# Fitting a helical minibinder to a SnoaL-like protein from Chaetothyriales

This site posed a problem of mixed chemistry. Two helical stretches of the target presented nonpolar side chains next to glutamates, a lysine and several small polar residues, with an amide-rich loop at one end. A binder had to cover the greasy surface while accommodating the polar groups around it.

The target was a SnoaL-like domain-containing protein, possibly shown here as just one domain: MSPLRDQILKTAQGYLDGLNDPGPDAAGVIALRTPDCTQRILPQNLQQPVHTNESYQAFMGAGSKLMVKPPKFAFDSEPLVDEHARKVVLHMLGKGESPSGPYNNEYFIILSTTDDGTKIKEVVEFLDSRAFTALIETFTKLTQESAAQS

The starting design was a helical minibinder of 91 residues: SRAELNLALGQLMFALADAQQKTQRAEVADSGKAGELSGSLRELTDAYNNFVRIYDEFKASPEKNPRPVREAYRRAMRALKVIERKFRELQ

In silico complex, binder last:
């Protein structure tokens, strides 16, 4: 059992913990990230831009304000660590309640860490695009309703 | 406030993502409206990119004048209203 492997696993747990306790401005979702960390959201046909920490925090924070119950995330299997590559693969489930009904999503996520394993420098996220698209449509309708009342 | 503008950014990201998906589906269905959707999606995209640029300038400015950012947001919301009307017309 390698200290680096243990650190990478600790960092992966910290990532999950930040998603589950994001705080008022969703700062938790970018916890443990290097300043230049990138987040990709796949599949590619979602046309999501490569996110910075700031844009990802804004995206997740806006979504959090619209959810009836914020999603809770859990690993569905033991994380798969490649310590030589400084990568860990996560199989995650997310469950919450949106204004249009239950929200359930499933993820495969690759975290790339710094050499010492303590920080995250890249997140590649593959998710259920059907669930994502339905949620985004719900959020967009609510955004339009709020703008019309303003 | 910075929190209000971050919320606006996130909301516009939702709106652009939604419009992109709906346009993509309409184009696959071989809509005779492809040209109309393309132009409206371009304007929404341009308005979003303009909002991002102006918000970045606001964050860098010592004056922190929110009026240009609010106007950029309103332009983006107008563009959203236009393309959403076109989506309804296709249904």
């Amino acid at each position: 059992m390698s200290p680096l492997r243990d650190q990478i696993l600790k960092t992966a747990q910290g990532y999950l913990d930040g998603l589950n306790d994001p705080g008022p401005d969703a700062a938790g979702v970018i916890a443990l990230r290097t300043p230049d960390c990138t987040q990709r959201i796949l599949p590619q046909n979602l046309q999501q831009p490569v996110h910075t920490n700031e844009s990802y925090q804004a995206f997740m924070g806006a979504g959090s304000k619209l959810m009836v119950k914020p999603p809770k995330f859990a690993f569905d299997s033991e994380p798969l660590v490649d310590e030589h590559a400084r990568k860990v693969v996560l199989h995650m489930l997310g469950k919450g309640e949106s204004p249009s009904g239950p929200y359930n999503n499933e993820y495969f996520i690759i975290l790339s860490t710094t050499d010492d394993g303590t920080k995250i420098k890249e997140v590649v996220e593959f998710l259920d695009s059907r669930a994502f698209t339905a949620l985004i449509e719900t959020f967009t309708k609510l955004t339009q309703e709020s703008a019309a009342q303003s | 406030s910075r929190a209000e503008l971050n919320l606006a950014l996130g909301q516009l990201m939702f709106a652009l993502a939604d419009a992109q998906q709906k346009t993509q589906r309409a184009e696959v269905a071989d809509s005779g409206k492809a040209g109309e959707l393309s132009g409206s999606l371009r304007e929404l995209t341009d308005a979003y990119n303009n909002f991002v640029r102006i918000y970045d300038e606001f964050k860098a400015s010592p004056e922190k004048n929110p009026r240009p950012v609010r106007e950029a947001y309103r332009r983006a919301m107008r563009a959203l209203k236009v393309i959403e009307r076109k989506f309804r017309e296709l249904q």

Helix 1 of the binder made most of the contacts, with helices 2 and 3 alongside. Each variant carried one replacement in the binder and was compared with the running best. All structures and effects on binding were computed, and none was measured.

## The flanking helices

K59F, in helix 2, ranked far worse than the starting design. The binder's Lys59 had lain against the target's Glu54 and formed a salt bridge with it, whereas the variant had no reliably modelled binding mode. Phenylalanine cannot pair with a carboxylate, and the lysine may also have offset the repulsion between Glu54 and the binder's nearby Asp56.

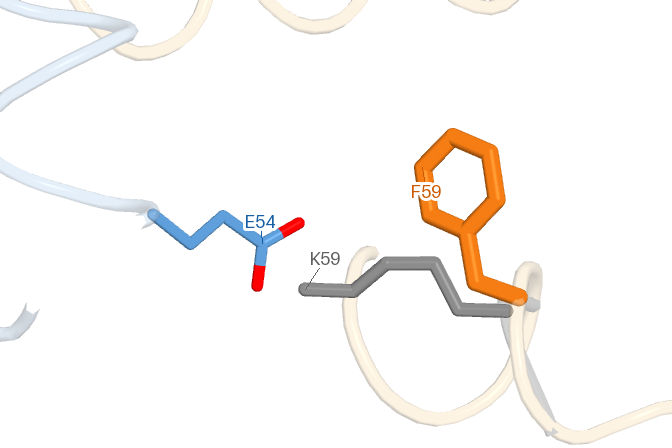
K59F is overlaid on the earlier pose beside the target's Glu54, with the old side chain gray, the new one orange and target residues blue. Only one of the repeated predictions is pictured each time, with dashes for its possible hydrogen bonds; the description keeps to bonds found in a majority of the models.

E84M, in helix 3, was expected to enhance affinity and became the running best. Both side chains rested on the target's Gln144, but methionine offered a flexible, nonpolar surface that is probably cheaper to shield from water. Elsewhere, the binder's Phe14 reached the target's Leu66, while the binder's Asp18 gained contact with Ile136 and no longer had a close like-charge approach to Glu137. Some of the benefit may therefore have come from a better seating of helix 1.

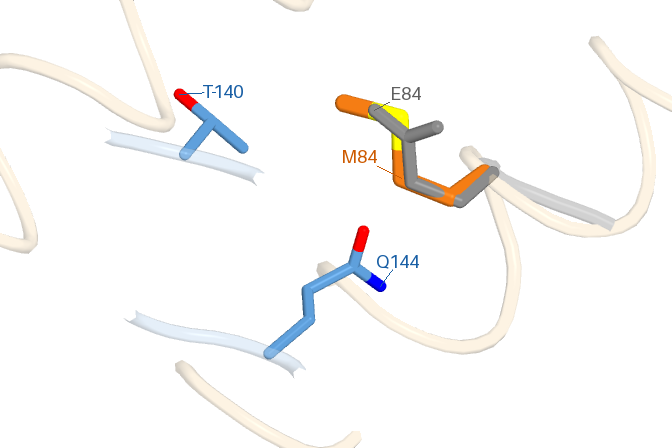
E84M is shown with the target's Thr140 and Gln144.

## Along helix 1

M13Q ranked worse and was dropped. Met13 had packed against the target's Ser55 and Phe59. Glutamine kept the Phe59 contact and hydrogen-bonded to the backbone of both residues, but the binder's Phe14 lost touch with Leu66. The new hydrogen bonds apparently did not repay the loss of nonpolar packing beside an aromatic ring.

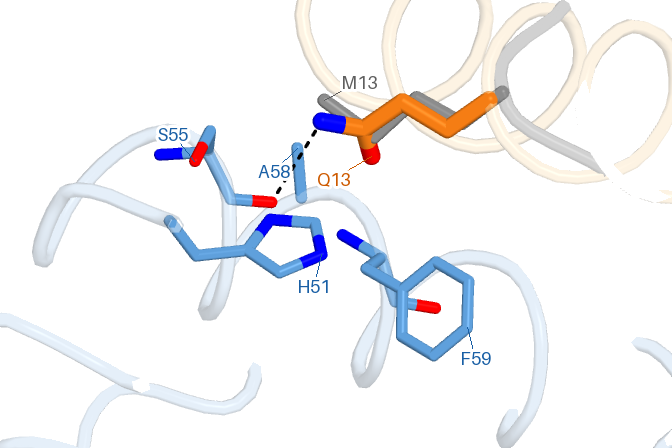
M13Q is shown with the target's His51, Ser55, Ala58 and Phe59.

With Q20K, the ranking hardly moved, and the running best kept its glutamine. Either side chain lay against Gln47 in the target's loop, and lysine added a hydrogen bond to that residue's backbone. Such a bond may gain little where water can serve as a partner equally well.

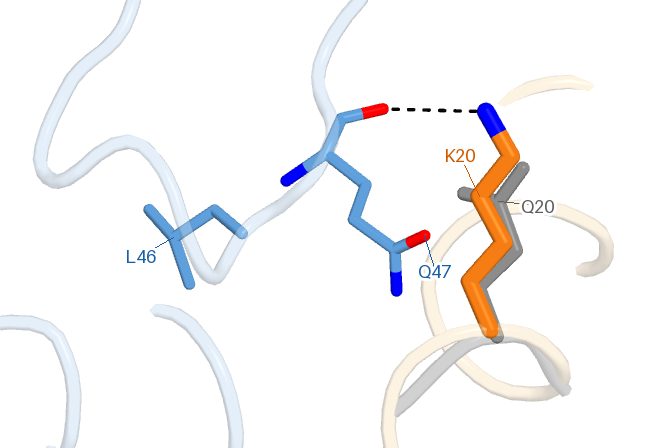
Q20K is shown beside the target's Leu46 and Gln47.

L7D was expected to reduce affinity sharply. Leu7 had covered the target's Ala62 and Lys65. Aspartate formed a salt bridge with Lys65 but gave up Ala62, and farther along the helix, the binder's Asp18 lost Ile136 and its Gln24 lost a hydrogen bond to Asn45. A lysine has a long hydrocarbon stem as well as a charged tip, and covering that stem and the adjacent alanine seemed to matter more than matching the charge.

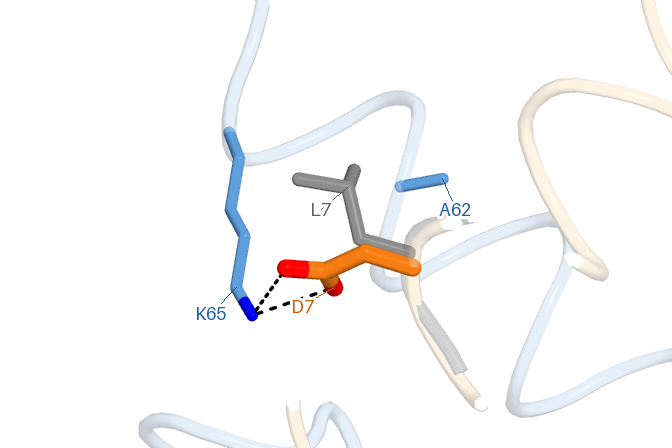
L7D is shown with the target's Ala62 and Lys65.

D18I ranked far below the running best. Asp18 had fitted against the target's Ile136, Glu137 and Thr140, and isoleucine held only the first two. The binder's Gln21 also lost its packing on Leu46 and its hydrogen bonds to the backbone of Asn45 and Leu46, bonding to Thr133 instead. Removing an acid next to a glutamate sounds sensible, but the bulkier, branched replacement may have disturbed the fit to the loop.

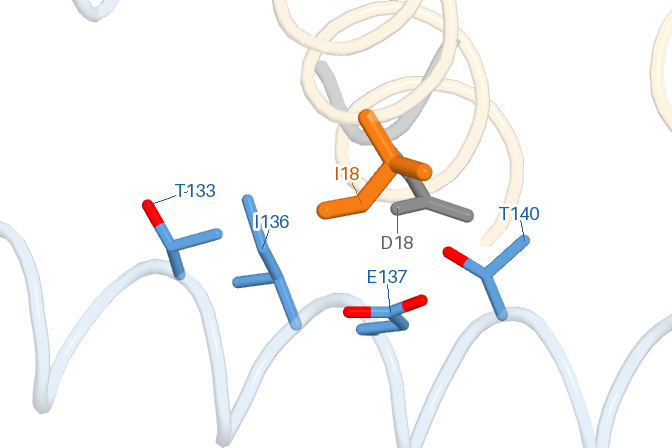
D18I is shown among the target's Thr133, Ile136, Glu137 and Thr140.

For G10Y, the expected loss of affinity was large. Gly10 had only grazed the target's Ala58 and Ala62, and with tyrosine there, no dependable complex emerged. Most likely, the absence of a side chain let the two helices approach closely, leaving no room for a ring.

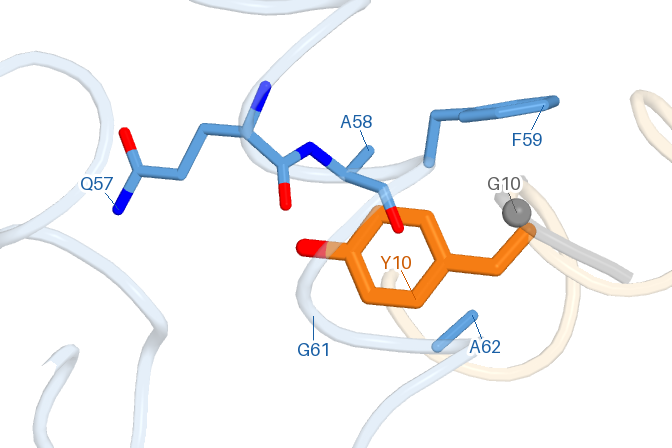
G10Y is overlaid on the earlier pose near the target's Ala58, Phe59, Gly61 and Ala62.

Q24E ranked worse than the running best. Gln24 had hydrogen-bonded to the backbone of the target's Asn45, while glutamate bonded to Gln47 instead. The two side chains are almost the same shape, but only the amide can donate a hydrogen bond to a backbone carbonyl, which could explain the difference.

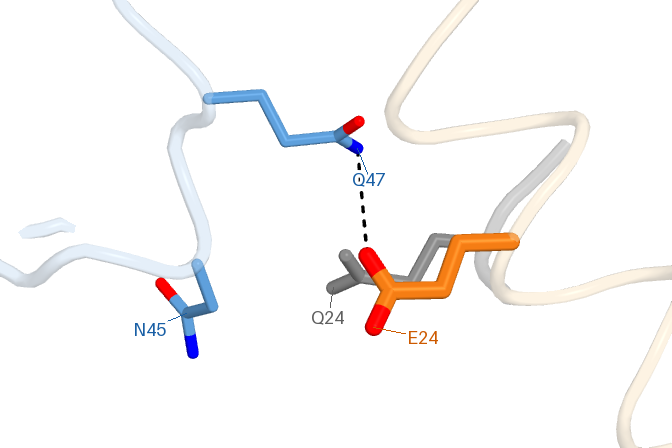
Q24E is shown with the target's Asn45 and Gln47.

## Facing the target's Ile136 to Gln144 stretch

M84Q was expected to reduce affinity, so methionine stayed. Glutamine still touched the target's Gln144, and the binder's Lys59 picked up packing on Glu54. However, the contacts of the binder's Phe14 with Leu66 and Asp18 with Ile136, both of which had arrived with methionine, disappeared. Since glutamate and neutral glutamine each trailed methionine, nonpolar character was a likelier explanation for its advantage than charge removal alone.

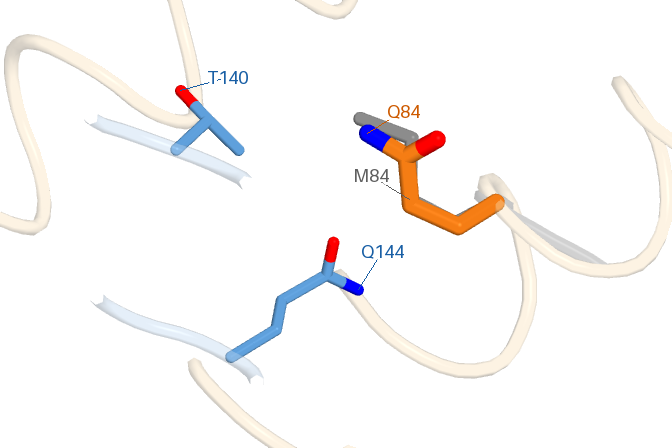
M84Q is shown with the target's Thr140 and Gln144.

Back on helix 1, Q11D ranked much worse. Gln11 had rested on the target's Thr143, and the aspartate variant could not be placed on the target with any certainty. A shorter side chain may have fallen short of the threonine while bringing an unpaired charge into the interface.

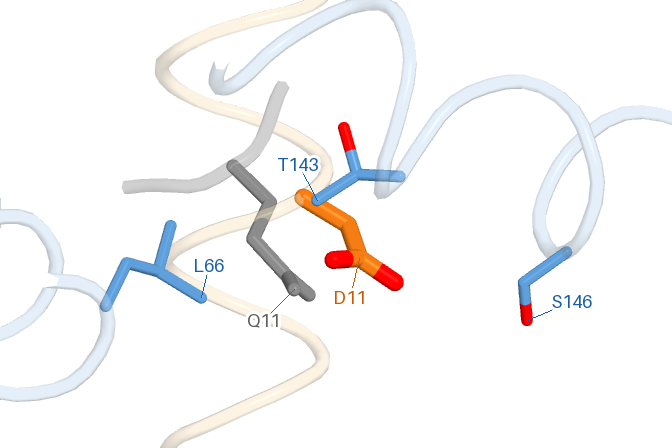
Q11D is shown near the target's Leu66, Thr143 and Ser146.

D18K was also expected to reduce affinity greatly. Lysine might have paired with the target's Glu137, yet Asp18's fit against Ile136, Glu137 and Thr140 gave way to an uncertain binding mode. The binder's Lys22 already formed a salt bridge with Glu137, so another positive charge may have had little to offer. Together with D18I, this suggested a tight spot suited to a short side chain, although a specific need for aspartate remained possible.

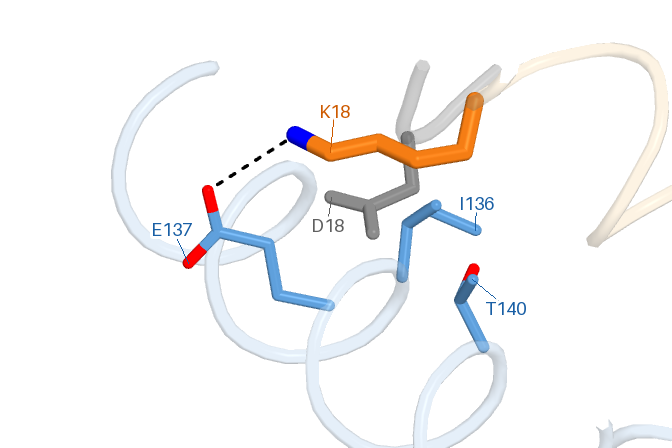
D18K is shown with the target's Ile136, Glu137 and Thr140.

## The rim and the central patch

L9W, on helix 1, ranked better and joined Met84 in the running best. Leucine had packed only on the target's Ala58, whereas tryptophan spread across Glu54, Ser55 and Ala58. The binder's Met13 gained contact with Ala58 too. The broad indole ring plausibly had room to lie along the target helix here, unlike the tyrosine tried one position later.

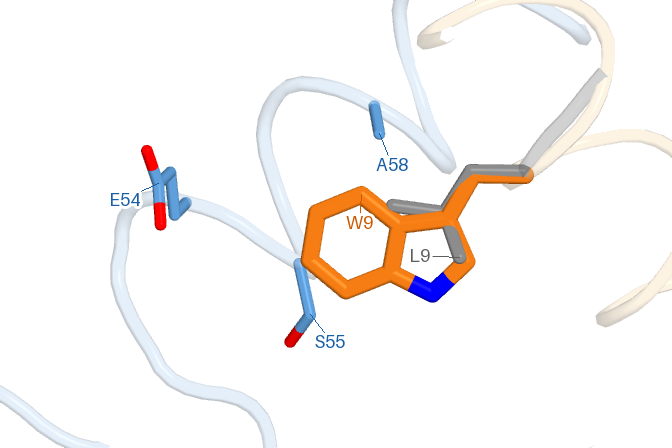
L9W is shown against the target's Glu54, Ser55 and Ala58.

Y73E, in helix 3, left the expected affinity essentially unchanged and was not kept. Tyr73 had only brushed the target's Thr143, and glutamate made no consistent contact. The position appeared too peripheral for even this drastic chemical change to matter much.

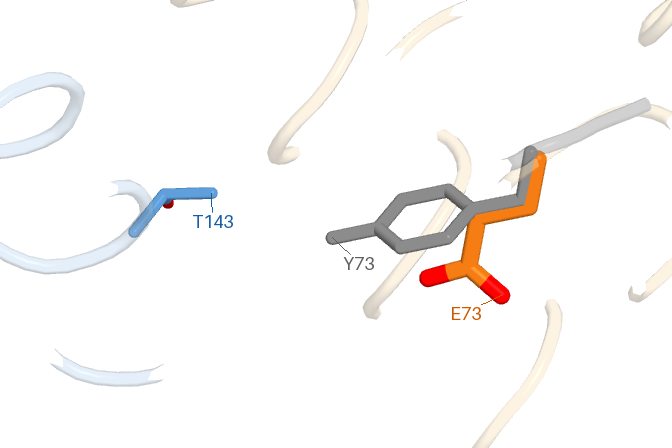
Y73E is shown near the target's Thr143.

R2L ranked about level with the running best, which retained arginine. The replacement removed a salt bridge to the target's Glu54, and leucine found no lasting partner. An ion pair at the tip of helix 1 was probably exposed and worth little, in contrast to the one from the binder's Lys59, which had also packed against that glutamate.

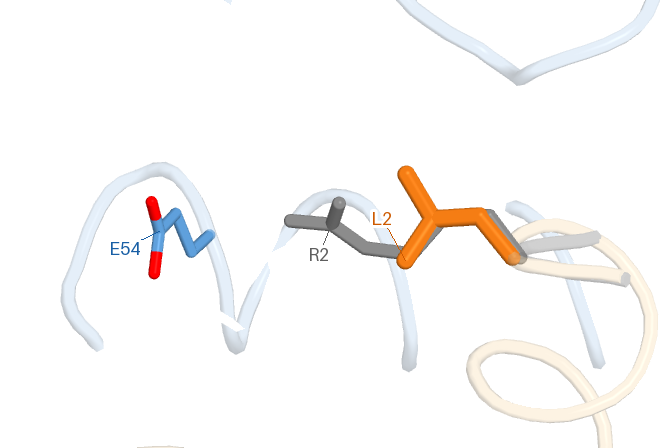
R2L is shown near the target's Glu54.

F14D brought a steep drop in expected affinity. Phe14 had nestled among the target's Phe59, Ala62, Gly63, Leu66 and Phe139, with a backbone hydrogen bond to Thr140. The aspartate variant yielded no trustworthy arrangement of the two proteins. It would presumably have left this largely nonpolar pocket underfilled and placed a charge inside it.

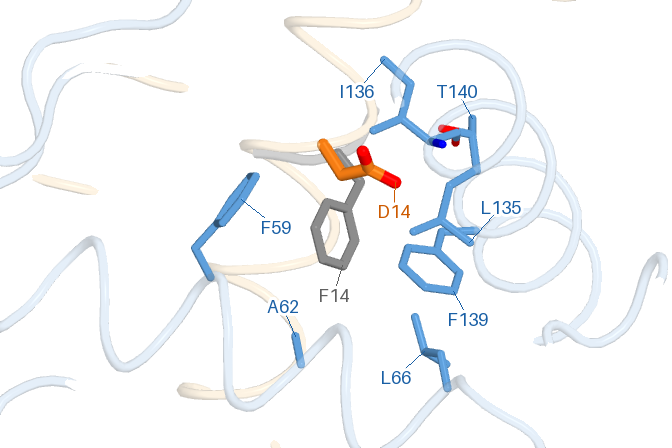
F14D is overlaid on the earlier pose among the target's Phe59, Ala62, Leu66, Ile136, Phe139 and Thr140.

## What the target wanted from a binder

The best design overall carried L9W + E84M. It ranked far better than the start, and its interface was predicted with confidence.

Its sequence was: SRAELNLAWGQLMFALADAQQKTQRAEVADSGKAGELSGSLRELTDAYNNFVRIYDEFKASPEKNPRPVREAYRRAMRALKVIMRKFRELQ

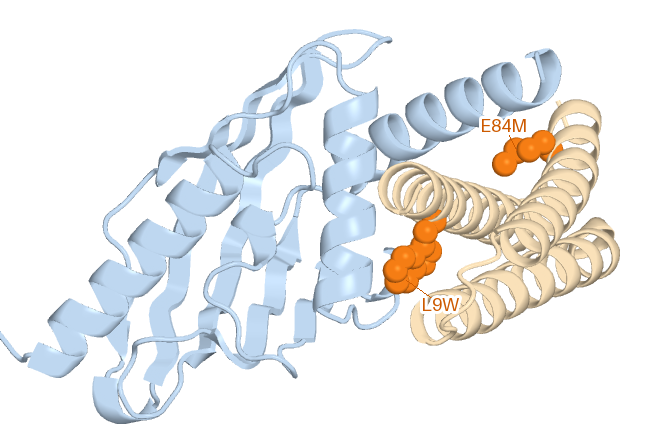
The final complex is shown with the target pale blue, the binder pale orange and the side chains that differ from the start as orange spheres.

The predictions favored a nonpolar face on binder helix 1: Phe14 in the pocket lined by the target's Phe59, Leu66 and Phe139, Met13 against Phe59, and Leu7 over Ala62 and Lys65. They rewarded a broad aromatic at binder position 9 and a flexible nonpolar side chain at 84, while favoring the tiny Gly10 and short Asp18 where space seemed limited.

Among the binder's polar residues, the predictions favored keeping Gln11 against the target's Thr143, Gln24 bonded to the backbone of Asn45, and Lys59 paired with Glu54. Binder positions 2, 20 and 73 tolerated the one replacement tried at each. The changes to avoid were acids at 7, 11, 14 or 24, bulk at 10 or 18, loss of the positive charge at 59, and trading nonpolar packing for a new hydrogen bond or salt bridge.